# Designing an antibody Fv against ribosomal protein uL18

The target is large ribosomal subunit protein uL18 from Sorangium cellulosum: MGMKIVGRERRKLRIRKKVEGTPERPRLSVFRSSKHIYAQVIDDVSGKTLAHASTLSKDLKGSLDEDNKVEAAKKVGALIARICKERQIDKVVFDRNGYLYHGRVSALAQAAREAGLDF

The starting Fv, numbered sequentially along each chain, is: VH: EVQLVQSGAEVKKPGASVKVSCKASGYDLDDYVMHWVRQAPGQGLEWIGGIIPAFGKTYYRRKFQGRVTMTADTSTSTVYMELSSLRSEDTAVYYCARVLEPTFNWQDPIAYWGQGTLVTVSS VL: DVQVTQSPSSLSASVGDRVTITCRSSQSLLDFSGKNRLSWYLHKPGKAPQLLIYDASNRASGVPDRFSGSGSGTDFTLTISSLQPEDFATYYCLQSAFLQNTFGQGTKVEIK

Structure prediction before any mutation:
């Protein structure tokens, strides 16, 4: 007779997961709010932010005016990947910070991958 | 203009907690990083940590990790800092301070300061 | 973690003097965007700190021209070209290149 793993056990498993970046594979961390989406690339060993992009980025100023939030998320994803490429960052580990992988979060991640970021 | 108005002075006993509020006006709280800084009597400025209110993302000085909690209520445009397990060494003026640019970048300079909140910890 | 040391700890000067304060970091403060993440603040007793210089050399809005910042990497300087009576204060540098932000210990400028 088998038992399902439900509720509390799933939460325990999720609580134990922690994503950390290294100099060789820094952490691409994503956050979203009702107005904004933000991506940053962190070397958790040194404690430095290596790149960042958001709906507030000057490189996107004016280009988001008619976008829905998913389209804006794609532009942020492409931007963070371009900045990473310029800075010789090819590989990251993705940290969705507990957000589900869909909507704006997945749109950002897919755009970053399409722009050449390996994760 | 940009204003950061902090809660009033507090007197606490060792082992207690204190929660200082910082009400922002003149800008959208959700667009900026907010830091907390303190100055103990006769000492220099000490960075405590910061929060990105839009996302609830926090980062704390290692010395305070486990004792400090920063939160934000964007509906009231207010940021909070709570410090627990108080000791006499925590007697200080506590400042909230907003960064200059709306970029969510933690490296941006601190620019606008609240008036400060004196927290006194004594037996 | 990153140490930031100011020099001198205090100084006495007359109105009209040129004052130089240095800030030395144990690690480079140049970030990947090409900015040196070092700021200077003025702090008087009973008042909130005031931003003077950001990103090593940019004067904040409303700050008089007599204040200037220079330096890169690990060595930074705040210069007050002609000290005024209102410049009596303690000055702090702050590094924000690392997530663990660090203030220098301060430099007290006393007016003779």
């Amino acid at each position: 007779m088998g038992m399902k793993i439900v509720g509390r056990e799933r939460r325990k498993l999720r609580i134990r997961k922690k994503v950390e970046g290294t100099p060789e594979r820094p952490r691409l961390s994503v956050f979203r709010s009702s107005k904004h989406i933000y991506a940053q690339v962190i070397d958790d060993v040194s404690g430095k932010t290596l790149a960042h992009a958001s709906t507030l980025s000057k490189d996107l100023k004016g280009s988001l005016d008619e976008d829905n939030k998913v389209e804006a998320a794609k532009k942020v994803g492409a931007l963070i990947a371009r900045i990473c490429k310029e800075r010789q960052i090819d590989k990251v580990v993705f940290d969705r910070n507990g957000y589900l992988y869909h909507g704006r979060v997945s749109a950002l991640a897919q755009a970053a991958r399409e722009a050449g970021l390996d994760f | 203009e940009v204003q950061l108005v902090q809660s009033g002075a507090e007197v606490k006993k060792p082992g207690a907690s204190v929660k200082v509020s910082c009400k922002a006006s003149g800008y959208d709280l959700d667009d900026y990083v907010m830091h907390w800084v303190r100055q103990a009597p006769g000492q220099g400025l000490e960075w405590i940590g910061g929060i990105i209110p839009a996302f609830g993302k926090t980062y704390y000085r290692r010395k305070f990790q486990g004792r400090v909690t920063m939160t934000a209520d964007t509906s009231t445009s207010t940021v909070y800092m709570e410090l627990s397990s108080l000791r006499s060494e925590d007697t200080a003026v506590y400042y909230c301070a907003r960064v200059l640019e709306p970029t969510f970048n933690w490296q941006d300079p601190i620019a606008y300061w609240g008036q400060g909140t004196l927290v006194t910890v004594s037996s | 973690d990153v140490q930031v040391t100011q020099s001198p700890s205090s100084l006495s000067a007359s109105v009209g003097d040129r004052v130089t304060i240095t800030c030395r970091s144990s690690q480079s403060l140049l970030d990947f965007s090409g900015k040196n993440r070092l700021s200077w603040y003025l702090h008087k007793p009973g008042k909130a700190p005031q931003l003077l210089i950001y990103d090593a050399s940019n004067r904040a809005s409303g700050v008089p021209d007599r204040f200037s910042g220079s330096g890169s990497g690990t060595d930074f300087t705040l210069t007050i070209s002609s000290l005024q009576p209102e410049d009596f204060a303690t000055y702090y540098c702050l590094q924000s290149a690392f997530l663990q932000n660090t203030f220098g210990q301060g430099t007290k400028v006393e007016i003779k």

All structures and binding outcomes here are computed predictions, not measurements.

## Heavy CDR3 and the surface around target Y38

Carrying heavy F104L, the binder is predicted to bind less well than the starting design, which remains the incumbent, the best design so far. In CDR3, heavy F104 rests against target H36, Y38, S54 and L56 and makes a backbone hydrogen bond to Y38. Leucine loses the S54 contact and that bond, and neighbouring heavy N105 loses its hydrogen bond to target H52. The phenyl ring probably both fills this site and positions the loop for hydrogen bonding.

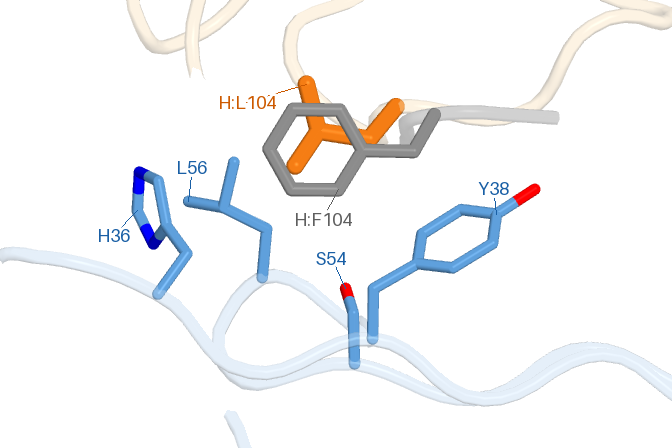
Heavy F104L, with the old side chain in gray, the new one in orange, and target H36, Y38, S54 and L56 in blue. Each close-up shows one of several predicted models, with close polar atoms joined by dashes; a bond that most other predictions lack is treated as absent in the text.

Judged against the incumbent, the heavy P102S variant's predicted hold is neither firmer nor looser, and the change is not kept. Proline and serine both merely graze target L56 from this CDR3 position. Heavy F104 loses its backbone hydrogen bond to target Y38 and its contact with S54, so those losses alone may not explain why leucine fares worse at position 104.

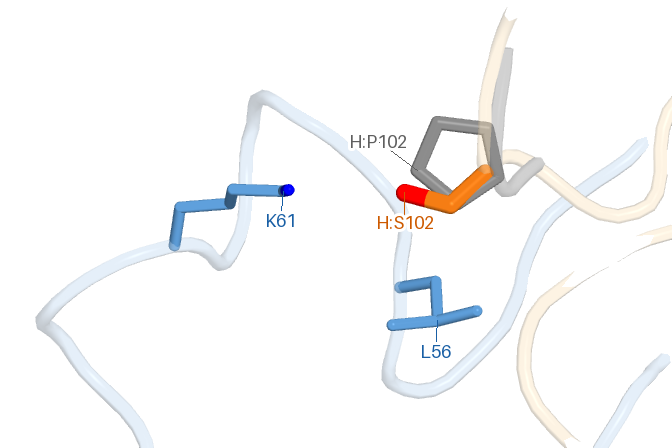
Heavy P102S beside target L56 and K61.

The heavy F55Y+F104V variant shows greatly reduced predicted binding and is dropped. In the incumbent, heavy F55 in CDR2 lies against target F31, R32, S33, H36 and Y38, sharing the last two with heavy F104. The variant adds a hydroxyl to one ring and replaces the other with a short, branched side chain. It cannot be placed reliably on the target, so its contacts are unknown, and neither change can be blamed separately.

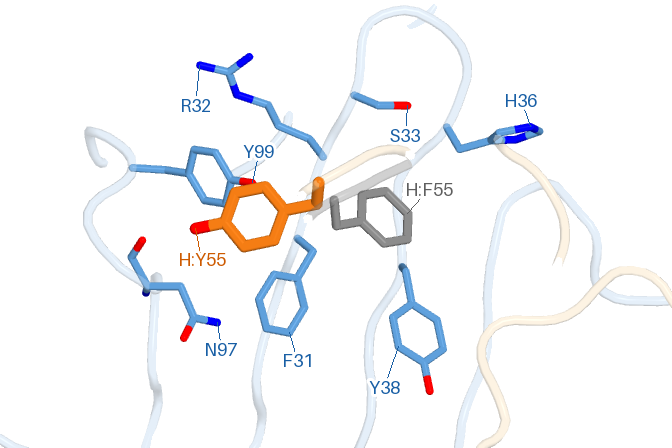
Heavy F55Y, laid onto the earlier design's pose, with target F31, R32, S33, H36, Y38, N97 and Y99.

With heavy F104T alone, the binder is severely impaired in predicted binding, and the incumbent stays. Again, no dependable model of the complex emerges. Threonine is small, polar and branched close to the backbone, so it presumably cannot cover the surface that phenylalanine spans across target H36, Y38, S54 and L56.

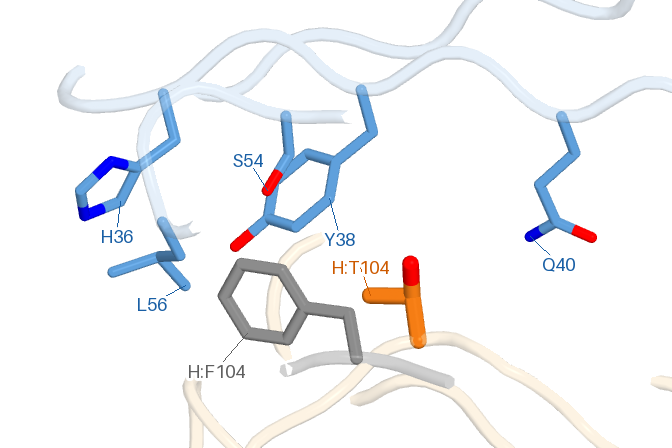
Heavy F104T with target H36, Y38, Q40, S54 and L56.

## The contacts near target K35 and F31

The heavy D31R variant's predicted hold is firmer than the incumbent's, and it becomes the new incumbent. In CDR1, heavy D31 forms a salt bridge with target K35, hydrogen bonds to H36 and touches L56. Arginine keeps only the L56 contact, so the contacts do not explain the gain. One possibility is that a long side chain suits the neighbouring leucine better than a short carboxylate, which is costly to strip of water.

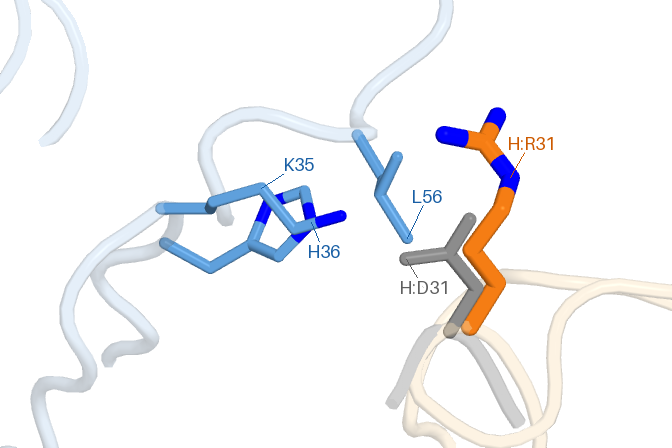
Heavy D31R with target K35, H36 and L56.

The heavy A54T+F104L variant shows sharply reduced binding in the prediction and is discarded. Heavy A54 in CDR2 only brushes target S33 in the incumbent, and the variant's placement is too uncertain to reveal new contacts. The drop is larger than for heavy F104L alone, which could mean that threonine adds a penalty. However, the background now includes heavy D31R, so the comparison does not isolate it.

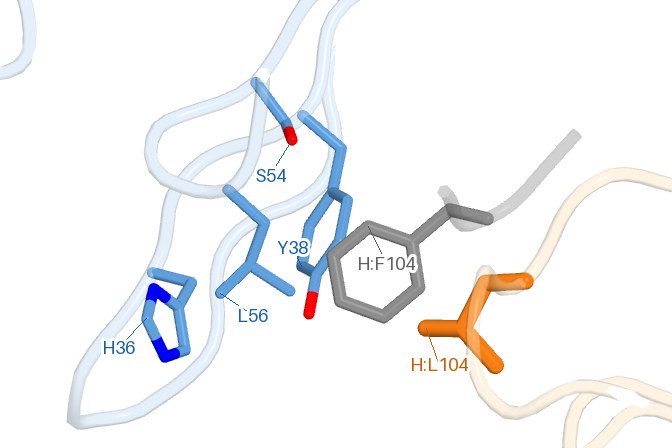
The heavy F104L change of this pair, with target H36, Y38, S54 and L56.

Carrying heavy K57L, the binder improves on the incumbent in predicted binding, and the change is carried forward. Both side chains reach from CDR2 to lie against target F31, on a strand. Leucine offers that aromatic ring a compact hydrocarbon surface without bringing a charge along, which plausibly makes the same contact more favorable.

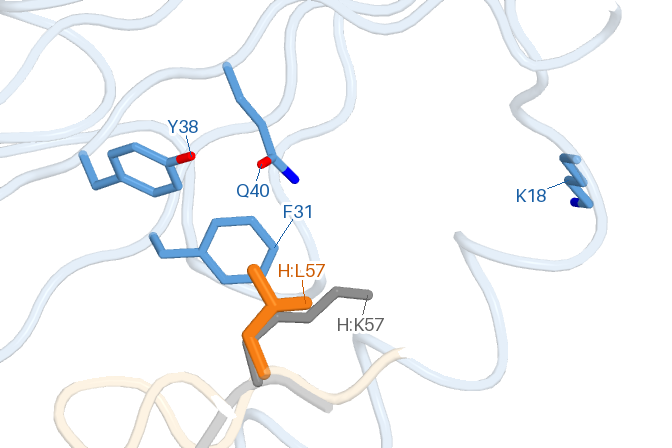
Heavy K57L with target K18, F31, Y38 and Q40.

## The target's strands and the loop at L56

Against the incumbent, the light L99I variant's modelled hold is about the same, so leucine stays. This CDR3 residue touches target G47 and forms a backbone-to-backbone hydrogen bond with it. Isoleucine preserves both and also reaches target I42, while heavy Y59 gains a hydrogen bond to target Q40. The additions bring no clear benefit, and the backbone pairing, available to either residue, may be what matters here.

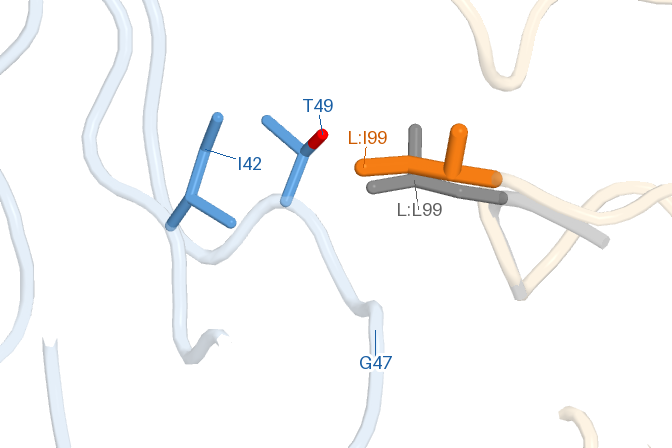
Light L99I with target I42, G47 and T49.

The heavy L57M variant shows reduced predicted binding and is not adopted. Methionine retains the contact with target F31 and extends to Y38, and heavy F55 picks up target I37. These extra contacts do not account for a loss. A flexible methionine may cost more to hold in place than leucine, but that is only a conjecture.

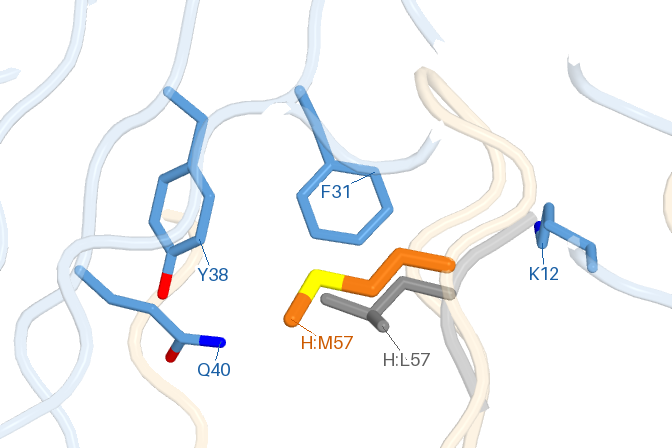
Heavy L57M with target K12, F31, Y38 and Q40.

With heavy D30I+L57P, the binder is expected to bind less well than the incumbent, and neither change is kept. In CDR1, heavy D30 skims target K35 and H36, whereas isoleucine skims L56. Proline at heavy 57 touches target F31 and Y38.

The surrounding contacts also rearrange. Heavy F55 leaves target F31 and R32 for S54 and L56, heavy I52 meets target Y38, and heavy R31 loses target L56. Proline's constrained backbone may reshape CDR2, although the two changes cannot be separated.

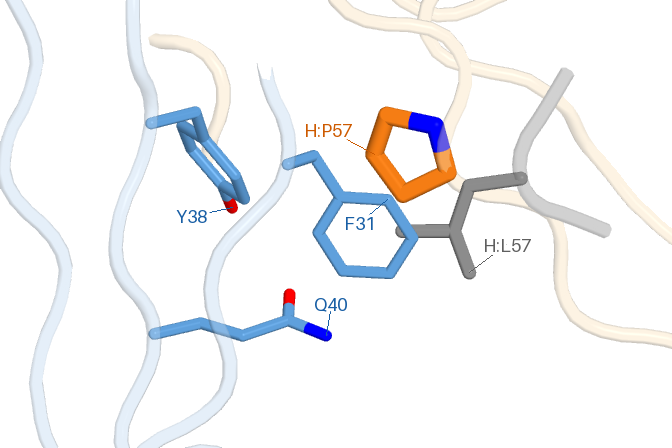
Heavy L57P with target F31, Y38 and Q40.

The heavy R31M variant's computed hold is neither firmer nor looser than the incumbent's, so arginine remains. Methionine lies against target L56 as arginine does, and light F32 in CDR1 gains contacts with target T49 and A51. Since a neutral residue serves about as well, the earlier gain at heavy 31 probably reflects removing aspartate or supplying a longer side chain, with little need for positive charge.

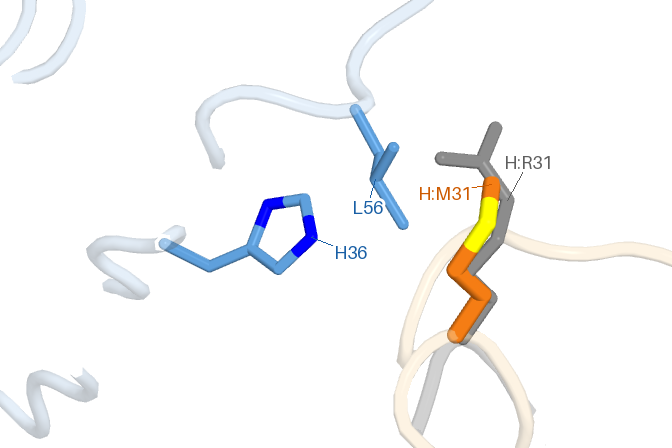
Heavy R31M with target H36 and L56.

## Target K48 and the aromatic patch

The heavy D108S + light A97D variant shows improved predicted binding and becomes the incumbent. Light A97 in CDR3 hardly reaches target K48, whereas aspartate forms a salt bridge with it. Heavy 108, in the other CDR3, has no stable target contact before or after. Elsewhere, heavy D30 gains a salt bridge with target K35, and light L30 loses a backbone hydrogen bond to target K48. The new charge pairs are a tempting explanation, but an indirect effect of heavy D108S is also possible.

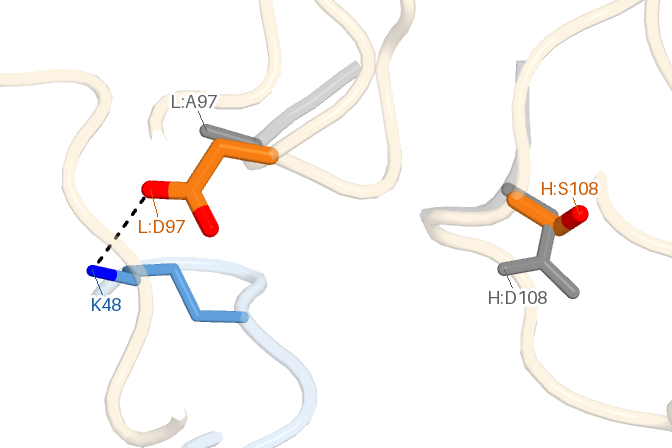
Light A97D + heavy D108S, shown with target K48.

Carrying heavy F104W, the binder is impaired in modelled binding relative to the incumbent, and phenylalanine stays. Tryptophan keeps the contacts with target H36, Y38, S54 and L56, along with the backbone hydrogen bond. Heavy I52 gains target Y38, heavy T103 gains target L56, and light L30 recovers its bond to target K48.

Against this, heavy D30 loses its salt bridge with target K35, and heavy N105 loses its hydrogen bond to target H52. The larger ring seems to fit only by shifting its neighbours, suggesting that shape matters here as well as aromatic character.

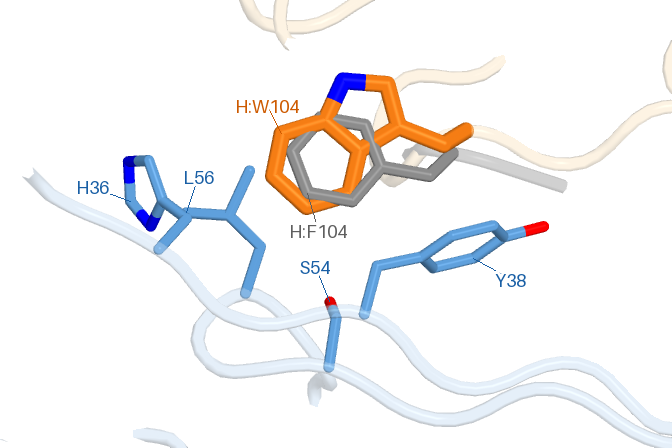
Heavy F104W with target H36, Y38, S54 and L56.

Made on the present incumbent, heavy L57M leaves the predicted hold about the same and is not carried forward. This time methionine simply rests on target F31, as leucine does, without the added Y38 contact. Its effect apparently depends on the rest of the binder, though in neither background does it surpass leucine.

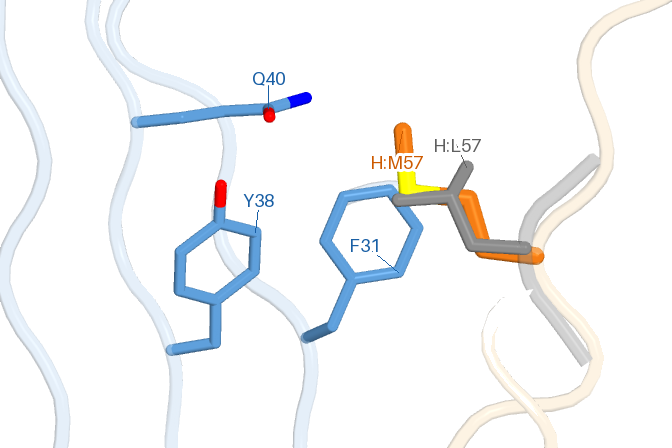
Heavy L57M with target F31, Y38 and Q40.

The light F98A variant shows reduced binding in the prediction and is set aside. In CDR3, light F98 lies against target K48, while alanine makes only glancing contact with G47 and K48. A lysine has a long hydrocarbon stem that an aromatic ring can cover, and losing that cover is a likely cost. The salt bridge between heavy D30 and target K35 also disappears.

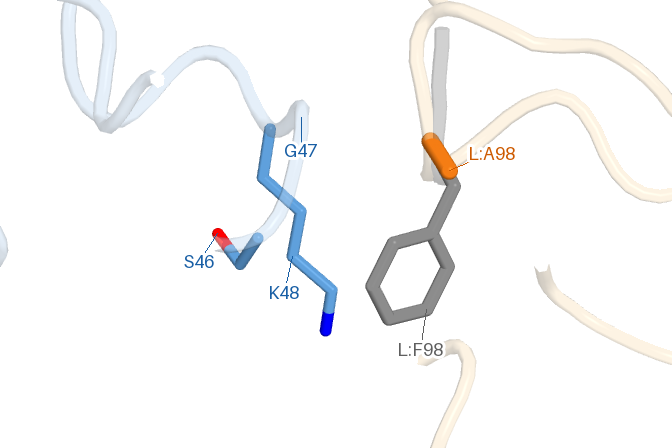
Light F98A with target S46, G47 and K48.

With light D97L, the binder is essentially unchanged in predicted binding, and the incumbent keeps its aspartate. Leucine trades the salt bridge with target K48 for nonpolar contact with the same residue, and heavy D30 again loses its bridge to target K35. Neither charge pair therefore appears essential. Packing may substitute for charge pairing at light 97, or heavy D108S may account for some of the earlier gain.

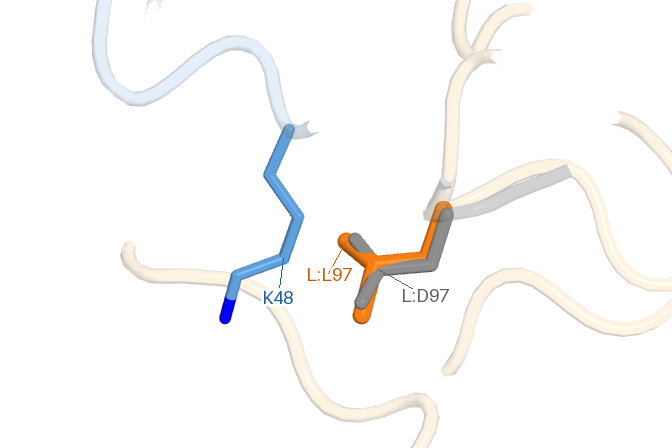
Light D97L beside target K48.

## The interface as a whole

The best design overall carries heavy D31R+K57L+D108S and light A97D. It is predicted to bind far better than the starting design, and its interface is modelled with confidence.

Its sequence is: VH: EVQLVQSGAEVKKPGASVKVSCKASGYDLDRYVMHWVRQAPGQGLEWIGGIIPAFGLTYYRRKFQGRVTMTADTSTSTVYMELSSLRSEDTAVYYCARVLEPTFNWQSPIAYWGQGTLVTVSS VL: DVQVTQSPSSLSASVGDRVTITCRSSQSLLDFSGKNRLSWYLHKPGKAPQLLIYDASNRASGVPDRFSGSGSGTDFTLTISSLQPEDFATYYCLQSDFLQNTFGQGTKVEIK

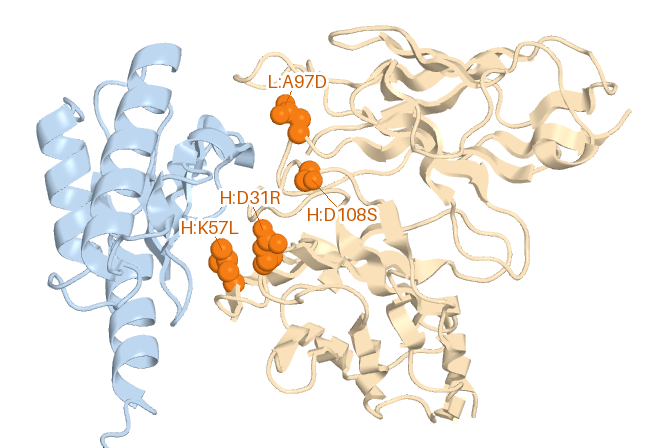
The final complex, with the target in pale blue, the binder in pale orange, and side chains that differ from the start as orange spheres.

The predictions favor an aromatic core, with heavy F55 and F104 sharing target H36 and Y38. The evidence is strongest at heavy 104, where phenylalanine outperforms leucine, tryptophan and especially threonine. The case for heavy F55 rests on its broad contacts, since it is never changed alone. Beside this core, the models favor leucine at heavy 57 against target F31, and a long side chain, arginine or methionine, at heavy 31 against target L56.

On the light chain, the predictions favor covering target K48 with the ring of light F98 and reaching it with either aspartate or leucine at light 97, both tested alongside heavy S108. Leucine or isoleucine serves at light 99, whose backbone pairs with target G47. The final model also has salt bridges from heavy D30 to target K35 and from heavy E101 to target K58, a hydrogen bond from heavy N105 to target H52, and light F32 against target L50 and R87. None of these supporting positions is tested by a single change.

The predictions argue against resizing heavy F104, trimming light F98 to alanine, restoring aspartate at heavy 31 or lysine at heavy 57, and combining heavy D30I+L57P. They give no reason to pursue extra contacts for their own sake: on this surface, well-fitted nonpolar packing appears to count for more than any one salt bridge.